Engineer: A tryptophan on one of the target's helices stands out at this site, among tyrosines and a long loop. The target is a SET domain-containing protein from Bacteroidota.

Its sequence: MTIKPQYLEIKTSQLPGAGLGLFTRVFIPSGSLVIEYKGVVTTWEAVRDQIHNDYIYYLSSRHVIDAGPTPKALARYANDAKGIKQVPGINNNCIFKKLNGRIYIKARVDILPGSELFVSYGKQYWDTARNNAEIEKRRKEEEVREAARRQVEEEEKDKH

The starting minibinder, 63 residues long: PPNGDRLPWYKALLREAKEAKKSGKLEENKEMIRSILEKLMKRYPGSEEKQKIAKEIEKILKQ

Predicted complex (target, then binder):
């Protein structure tokens, strides 16, 4: 189902200053699952003080994957081509895909042998987090508005 | 490794500060939240949105 680890390799990223990157030795067709983002499954509370841990995948406050203790987990080495250090002509060729409660790197386009794998860490996470936050914000705002209306009604009754 | 900007981490910390204030637990969590914020700003500084979030957290912690 996924690409076997022996067909993937870790070497210096094409992005200056990004350190190591994840590369494929084989052709990967568009839509293929490449590899699972493996690590210790934990929570925001458990990792929030580990600012220097560059191997944390944050999905939500209750779903964090910590690949810091798992250096053999290859997916942690995939970089984001649209992060701080961008190079013209280098673009994200993968996406994260949640499938059966697990996070995978999935090819978004055909990927040639010898290519570095790049995946956006922000897009799927950001859309999900903002959507949930907006729904929660609107619900809390409605609760506050309703409570304030009830308080005004109670105060008017008490003045009579 | 994600070479991202850690903006979600700033937002998670802001959410934690607001919850601590609402639940009356701000004083007991204040130093922990401040320590994490200072580490975030040192390692992942720079964006206007992160700076706004950091200032909002600091305002909550002053209460």
């Amino acid at each position: 189902m996924t690409i076997k680890p022996q067909y993937l390799e870790i070497k210096t990223s094409q992005l200056p200053g990004a350190g190591l990157g994840l590369f494929t030795r084989v052709f990967i067709p568009s839509g293929s699952l490449v590899i699972e983002y493996k690590g210790v499954v934990t929570t925001w509370e458990a990792v929030r003080d580990q600012i220097h841990n560059d191997y944390i995948y944050y999905l939500s406050s209750r779903h964090v994957i910590d690949a810091g203790p798992t250096p053999k987990a290859l997916a942690r080495y995939a970089n984001d081509a649209k992060g701080i250090k961008q190079v013209p002509g280098i673009n994200n060729n993968c996406i994260f895909k949640k499938l059966n409660g697990r996070i995978y790197i999935k090819a978004r386009v055909d990927i040639l042998p010898g290519s570095e794998l790049f995946v956006s860490y922000g897009k799927q996470y950001w859309d999900t987090a903002r959507n949930n936050a907006e729904i929660e914000k609107r619900r809390k705002e409605e609760e506050v508005r309703e409570a304030a209306r009830r308080q005004v009604e109670e105060e008017e009754k008490d003045k009579h | 490794p994600p070479n991202g900007d850690r903006l979600p981490w700033y937002k998670a910390l802001l959410r934690e500060a607001k919850e601590a204030k609402k639940s009356g637990k701000l004083e007991e969590n204040k130093e922990m939240i401040r320590s994490i914020l200072e580490k975030l700003m040192k390692r992942y500084p720079g964006s206007e949105e992160k700076q706004k979030i950091a200032k909002e957290i600091e305002k909550i912690l002053k209460q």

Analyst: That is the target's Trp44, which meets the binder's first helix. The second helix lies against the target's Arg48, Ile51 and His52. Every structure and binding outcome here is computed, not measured.

Engineer: The first candidate is Gly4→Ala + Trp9→Phe + Arg43→Lys. Gly4 grazes the target's Ile84, Trp9 rests on its Trp44, Arg48, Ile51 and Ile56, and Arg43 on its Ile51 and His52. Is that a predicted help, a hindrance, or neither?

Analyst: A large help, so this becomes the working design. Phe9 keeps those neighbours and adds the target's Gln50, Ala4 brushes Asp54 and Ile84, and Lys43 keeps only His52. The pose shifts, and the binder's Pro2 gains the target's Tyr37, Tyr55 and Ile56. A smaller ring may let the binder settle better, but no single swap can take the credit.

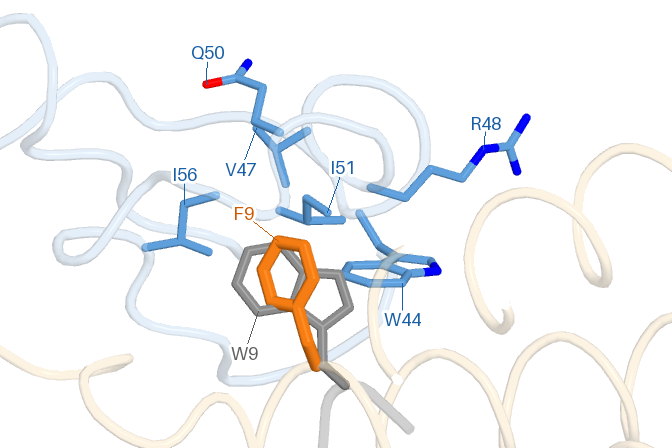
Trp9→Phe beside the target's Trp44, Arg48, Ile51 and Ile56, with the old side chain gray, the new one orange and target residues blue. In every panel, a dashed line is a polar contact in that particular model; some don't hold up in repeat predictions, and the text doesn't count them.

Engineer: Asn3 hydrogen-bonds to the backbone of the target's Asn53 and pairs backbones with Asp54. True or false: Asn3→Gln is predicted to bind less tightly than the working design.

Analyst: True, by a wide margin. Gln3 bonds to the target's Ile56 backbone instead, the pose shifts, and the binder's Pro2 loses its new contacts. The longer side chain probably pulls the binder's N-terminal loop out of register.

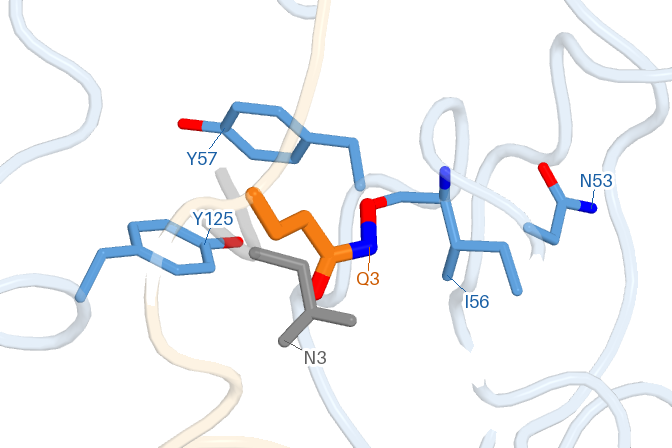
Asn3→Gln near the target's Asn53 and Ile56, with the old binder laid onto the new pose.

Engineer: Pro2 nestles among the target's Tyr37, Tyr55, Ile56, Tyr57 and Tyr121, Lys11 has no steady partner, and Leu13 touches Trp44. Is predicted binding gained or reduced with Pro2→Phe + Lys11→Val + Leu13→Phe?

Analyst: Greatly reduced. Phe2 reaches the target's Phe96 but leaves Tyr55, Val11 meets Tyr125, and Phe13 adds Arg48. The pose shifts, and the binder's Arg6 stops packing on the target's Asp54. The added bulk may unseat the binder, though the swaps can't be judged separately.

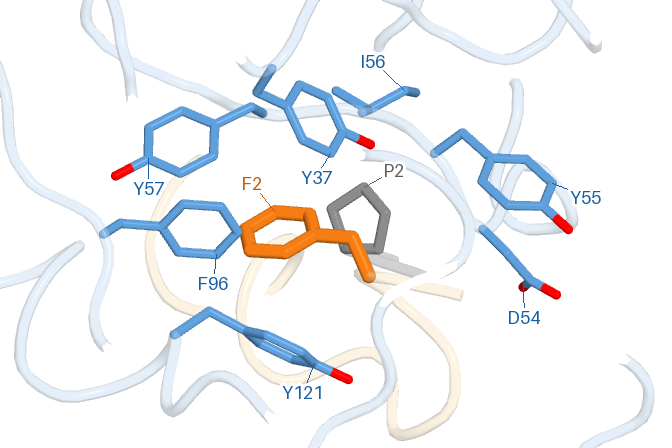
Pro2→Phe among the target's Tyr37, Tyr57, Phe96 and Tyr121.

Engineer: Pro1 lies against the target's Asp54 and Tyr55. What is the predicted verdict on Pro1→Val?

Analyst: A serious hindrance, with no trustworthy placement of the binder. Proline's rigid ring may hold the chain's tip in a shape that valine cannot.

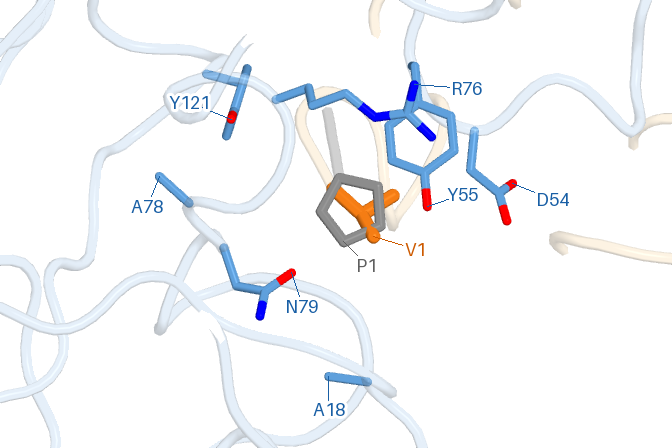
Pro1→Val beside the target's Asp54 and Tyr55.

Engineer: Lys39 only skims the target's Ile51. True or false: Lys39→Phe weakens predicted binding.

Analyst: True, severely. Phe39 contacts the target's Trp44, Ile51 and Ile56, but in a different pose. The ring perhaps competes for the patch that the binder's Phe9 covers.

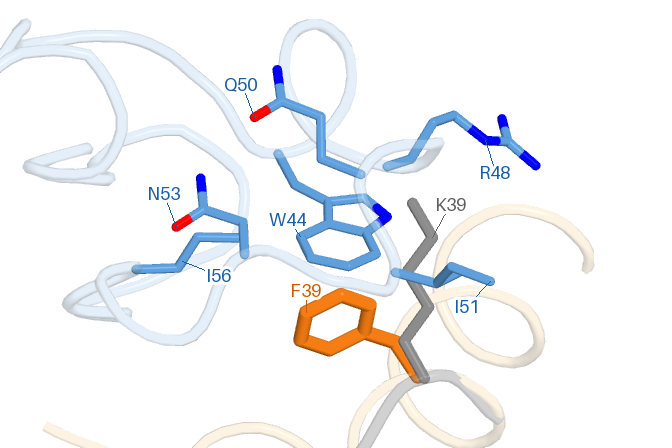
Lys39→Phe near the target's Trp44, Ile51 and Ile56, with the old binder laid onto the new pose.

Engineer: Ala4 brushes the target's Asp54 and Ile84, Arg15 packs against and hydrogen-bonds to Tyr58, and Met32 leans on Arg48. Does Ala4→Arg + Arg15→Met + Met32→Arg raise or lower expected binding?

Analyst: It lowers it. Arg4 hydrogen-bonds to the target's Tyr37 and Tyr121 and the backbone of Asp54 and Arg76, but the pose shifts and the binder's Pro1 loses its contacts. Met15 touches the target's Tyr58 without the hydrogen bond, and Arg32 puts a positive charge beside the target's Arg48. Any of these could contribute.

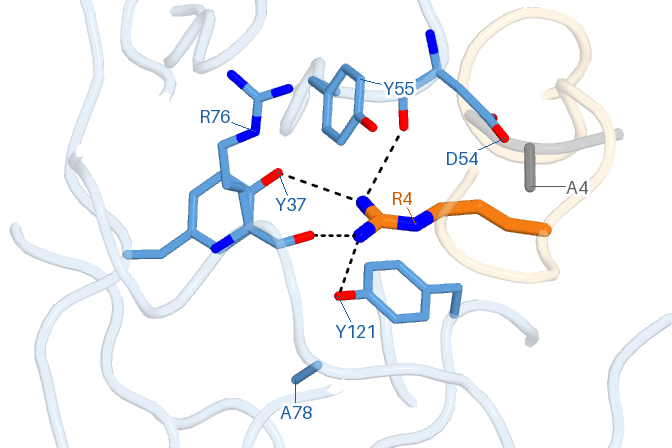
Ala4→Arg among the target's Tyr37, Asp54, Arg76 and Tyr121.

Engineer: Now Arg15→Trp alone, at that same contact with the target's Tyr58. In the predictions, help, hindrance or neither?

Analyst: A hindrance. Trp15 hardly reaches the tyrosine, and the hydrogen bond is gone. A long, flexible side chain with a polar tip seems to suit this spot better.

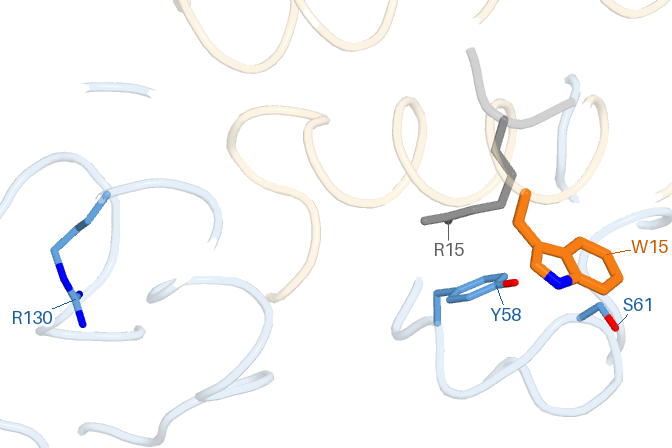
Arg15→Trp beside the target's Tyr58.

Engineer: Leu13 rests on the target's Trp44. True or false: Leu13→Met is modelled as the weaker binder.

Analyst: True. Met13 touches the same tryptophan, so the contacts don't explain the drop.

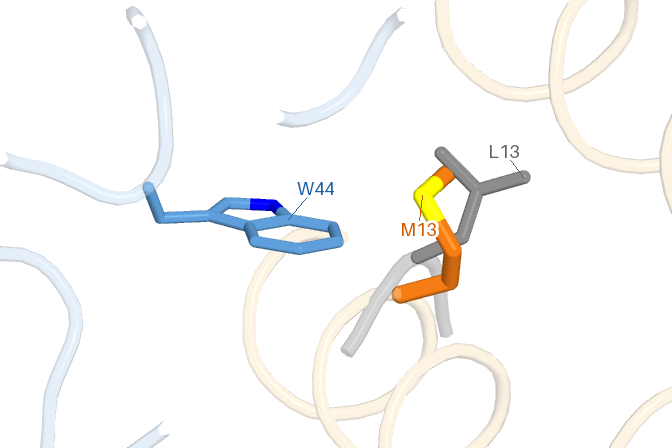
Leu13→Met against the target's Trp44.

Engineer: Phe9 sits among the target's Trp44, Arg48, Gln50, Ile51 and Ile56. Is computed binding gained or reduced with Phe9→Tyr?

Analyst: Sharply reduced. Tyr9 keeps those neighbours and adds hydrogen bonds to the backbone of the target's Val47 and Gln50, while the binder's Glu16 stops packing on the target's Trp44. The hydroxyl may crowd a tight space, and its bonds may not repay the cost of shedding water.

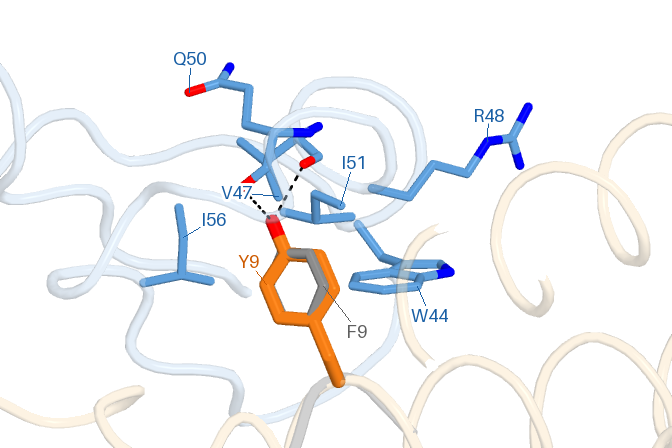
Phe9→Tyr among the target's Trp44, Val47, Gln50 and Ile51.

Engineer: Asp5 touches the target's Ile84, Lys11 has no regular contact, and Ala12 sits against Trp44 and Tyr58. What is the predicted verdict on Asp5→Met + Lys11→Asn + Ala12→Phe?

Analyst: A major hindrance, leaving no reliable pose. Phenylalanine may not fit where alanine meets the target's aromatic rings, but the other swaps could matter too.

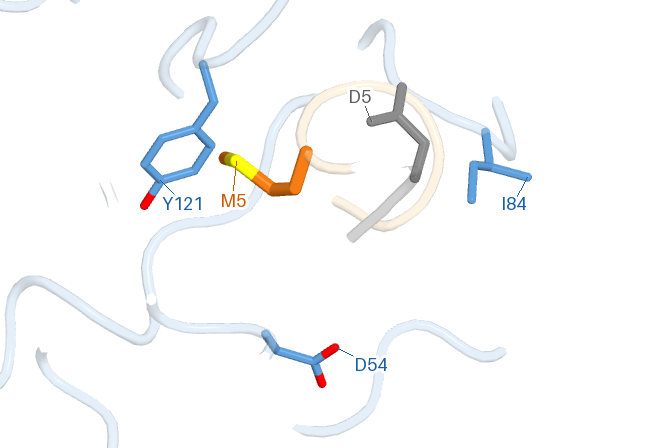
Asp5→Met near the target's Asp54 and Ile84, with the variant laid onto the earlier design's pose.

Engineer: Back to Phe9, with its contacts to the target's Trp44, Arg48, Gln50, Ile51 and Ile56. True or false: Phe9→Val is predicted to bind less tightly.

Analyst: False; it is predicted to bind more tightly, and the working design now carries Val9. Valine touches only the target's Trp44 and Ile56, and the binder's Asn3 gains packing on that isoleucine. A compact hydrophobic side chain probably covers what matters without crowding the target's loop, which also fits the tyrosine result.

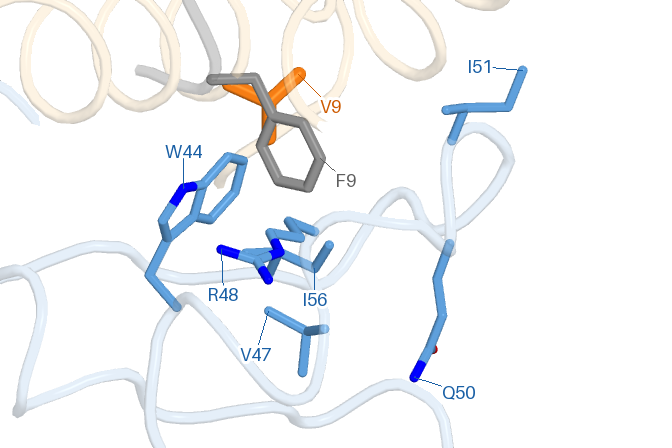
Phe9→Val beside the target's Trp44 and Ile56.

Engineer: Leu40 packs against the target's Ile51. Does predicted binding rise or fall with Leu40→Phe?

Analyst: It falls steeply, and the binder's position becomes uncertain. The ring may be too bulky between the second helix and the target's loop.

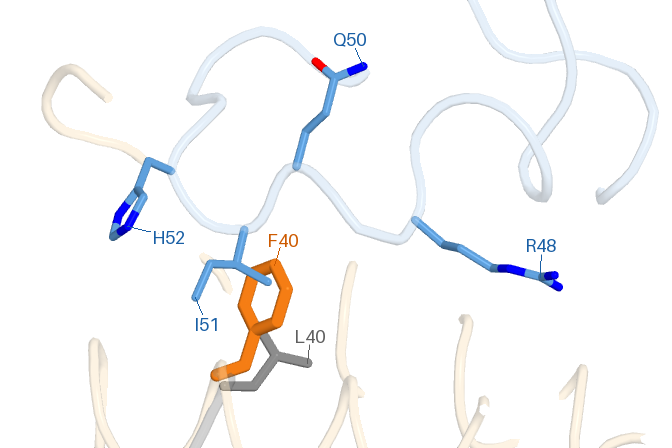
Leu40→Phe near the target's Ile51, with the variant laid onto the earlier design's pose.

Engineer: Asn3 bonds to the backbone of the target's Asn53 and Asp54, and now touches Ile56 as well. Would Asn3→Leu be expected to help, hinder, or do neither?

Analyst: To hinder greatly, with no dependable pose. Leucine is similar in size but has no amide for hydrogen bonding. Taken with glutamine, this suggests that both polarity and short reach matter.

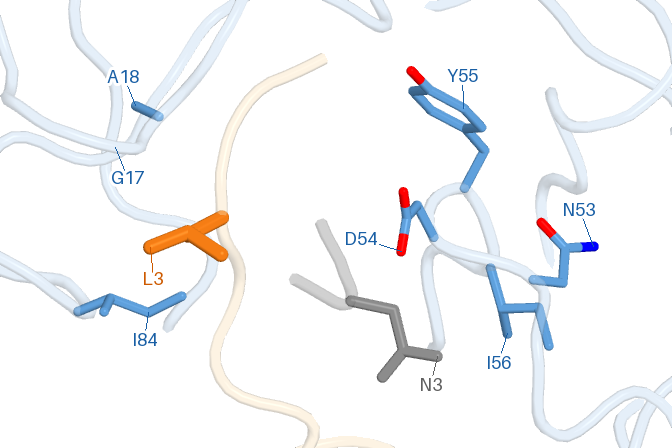
Asn3→Leu near the target's Asn53, Asp54 and Ile56, with the variant laid onto the earlier design's pose.

Engineer: Glu16 hydrogen-bonds to the target's Trp44 and forms a salt bridge with Arg48. Ile36 also touches that arginine, and Lys39 touches Ile51. True or false: Glu16→Lys + Ile36→Tyr + Lys39→Tyr weakens predicted binding.

Analyst: True, drastically, and no convincing complex emerges. Reversing the charge beside the target's Arg48 is a plausible cause, as is crowding by the tyrosines.

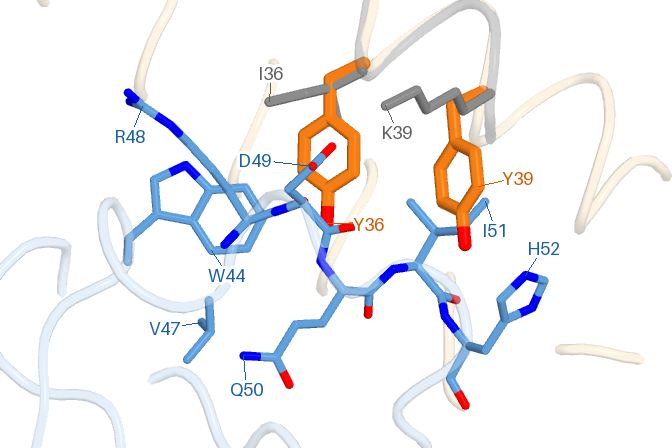
Ile36→Tyr and Lys39→Tyr near the target's Arg48 and Ile51, with the variant laid onto the earlier design's pose.

Engineer: Asp5 meets the target's Ile84. Arg6 forms a salt bridge with its Asp54 and bonds to the backbone of Ile51 and His52, while Glu16 holds its Trp44 and Arg48. Is modelled binding gained or reduced with Asp5→Trp + Arg6→Tyr + Glu16→Asp?

Analyst: Heavily reduced, with the pose unresolved. Tyrosine cannot replace arginine's charge, and aspartate may fall short of glutamate's partners, but neither effect is isolated.

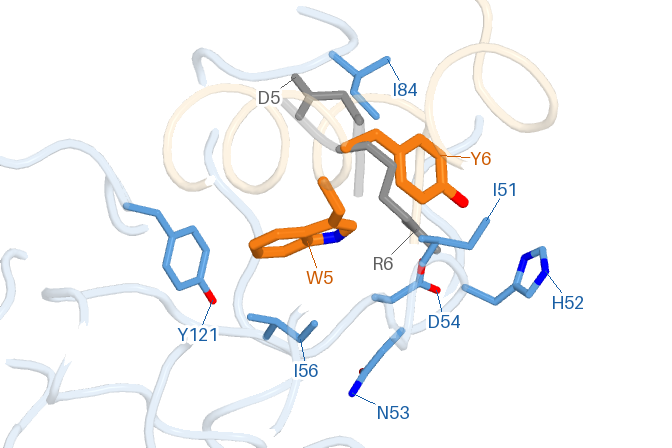
Asp5→Trp and Arg6→Tyr near the target's His52, Asp54 and Ile84, with the variant laid onto the earlier design's pose.

Engineer: Pro2 sits in the target's tyrosine cluster, Asn3 bonds to its loop backbone, and Ala12 meets its Trp44 and Tyr58. What is the predicted verdict on Pro2→Asp + Asn3→Pro + Ala12→Ile?

Analyst: A large hindrance, without a credible pose. Aspartate brings charge to an aromatic patch, proline has no NH to donate a hydrogen bond, and isoleucine adds bulk. Each could play a part.

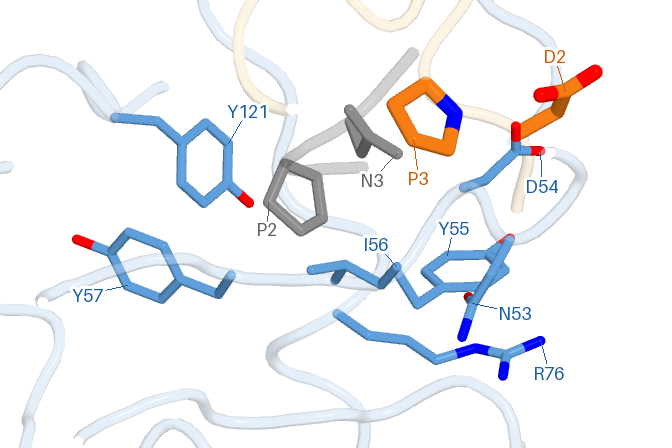
Pro2→Asp and Asn3→Pro near the target's Asn53, Asp54, Tyr55 and Tyr121, with the variant laid onto the earlier design's pose.

Engineer: Which design comes out best overall?

Analyst: The one carrying Gly4→Ala + Trp9→Val + Arg43→Lys. It is predicted to bind far better than the start, and its interface is modelled with confidence.

Its sequence: PPNADRLPVYKALLREAKEAKKSGKLEENKEMIRSILEKLMKKYPGSEEKQKIAKEIEKILKQ

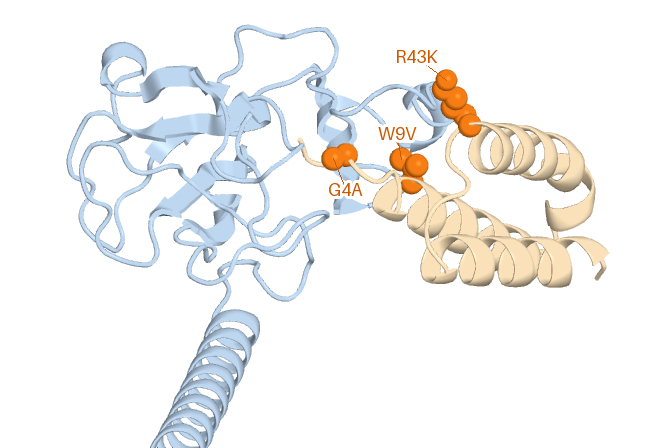
The final complex, with the target pale blue, the binder pale orange and the side chains that differ from the start as orange spheres.

Engineer: So what does this target want from a binder?

Analyst: The predictions favor a closely fitted N-terminal loop, with Pro1 on the target's Tyr55, Pro2 in its tyrosine cluster, and the short, polar Asn3 bonding to its backbone. Around the target's Trp44 they favor compact hydrophobic residues: Val9, Ala12 and Leu13. The binder's Arg15 suits the target's Tyr58, and Leu40 suits its Ile51.

The best design also pairs its Arg6 with the target's Asp54 and its Glu16 with the target's Arg48, though those positions change only alongside others. The predictions argue against aromatic swaps at binder positions 15, 39 and 40, against a ring at position 9, and against extra contacts that come at the cost of the pose.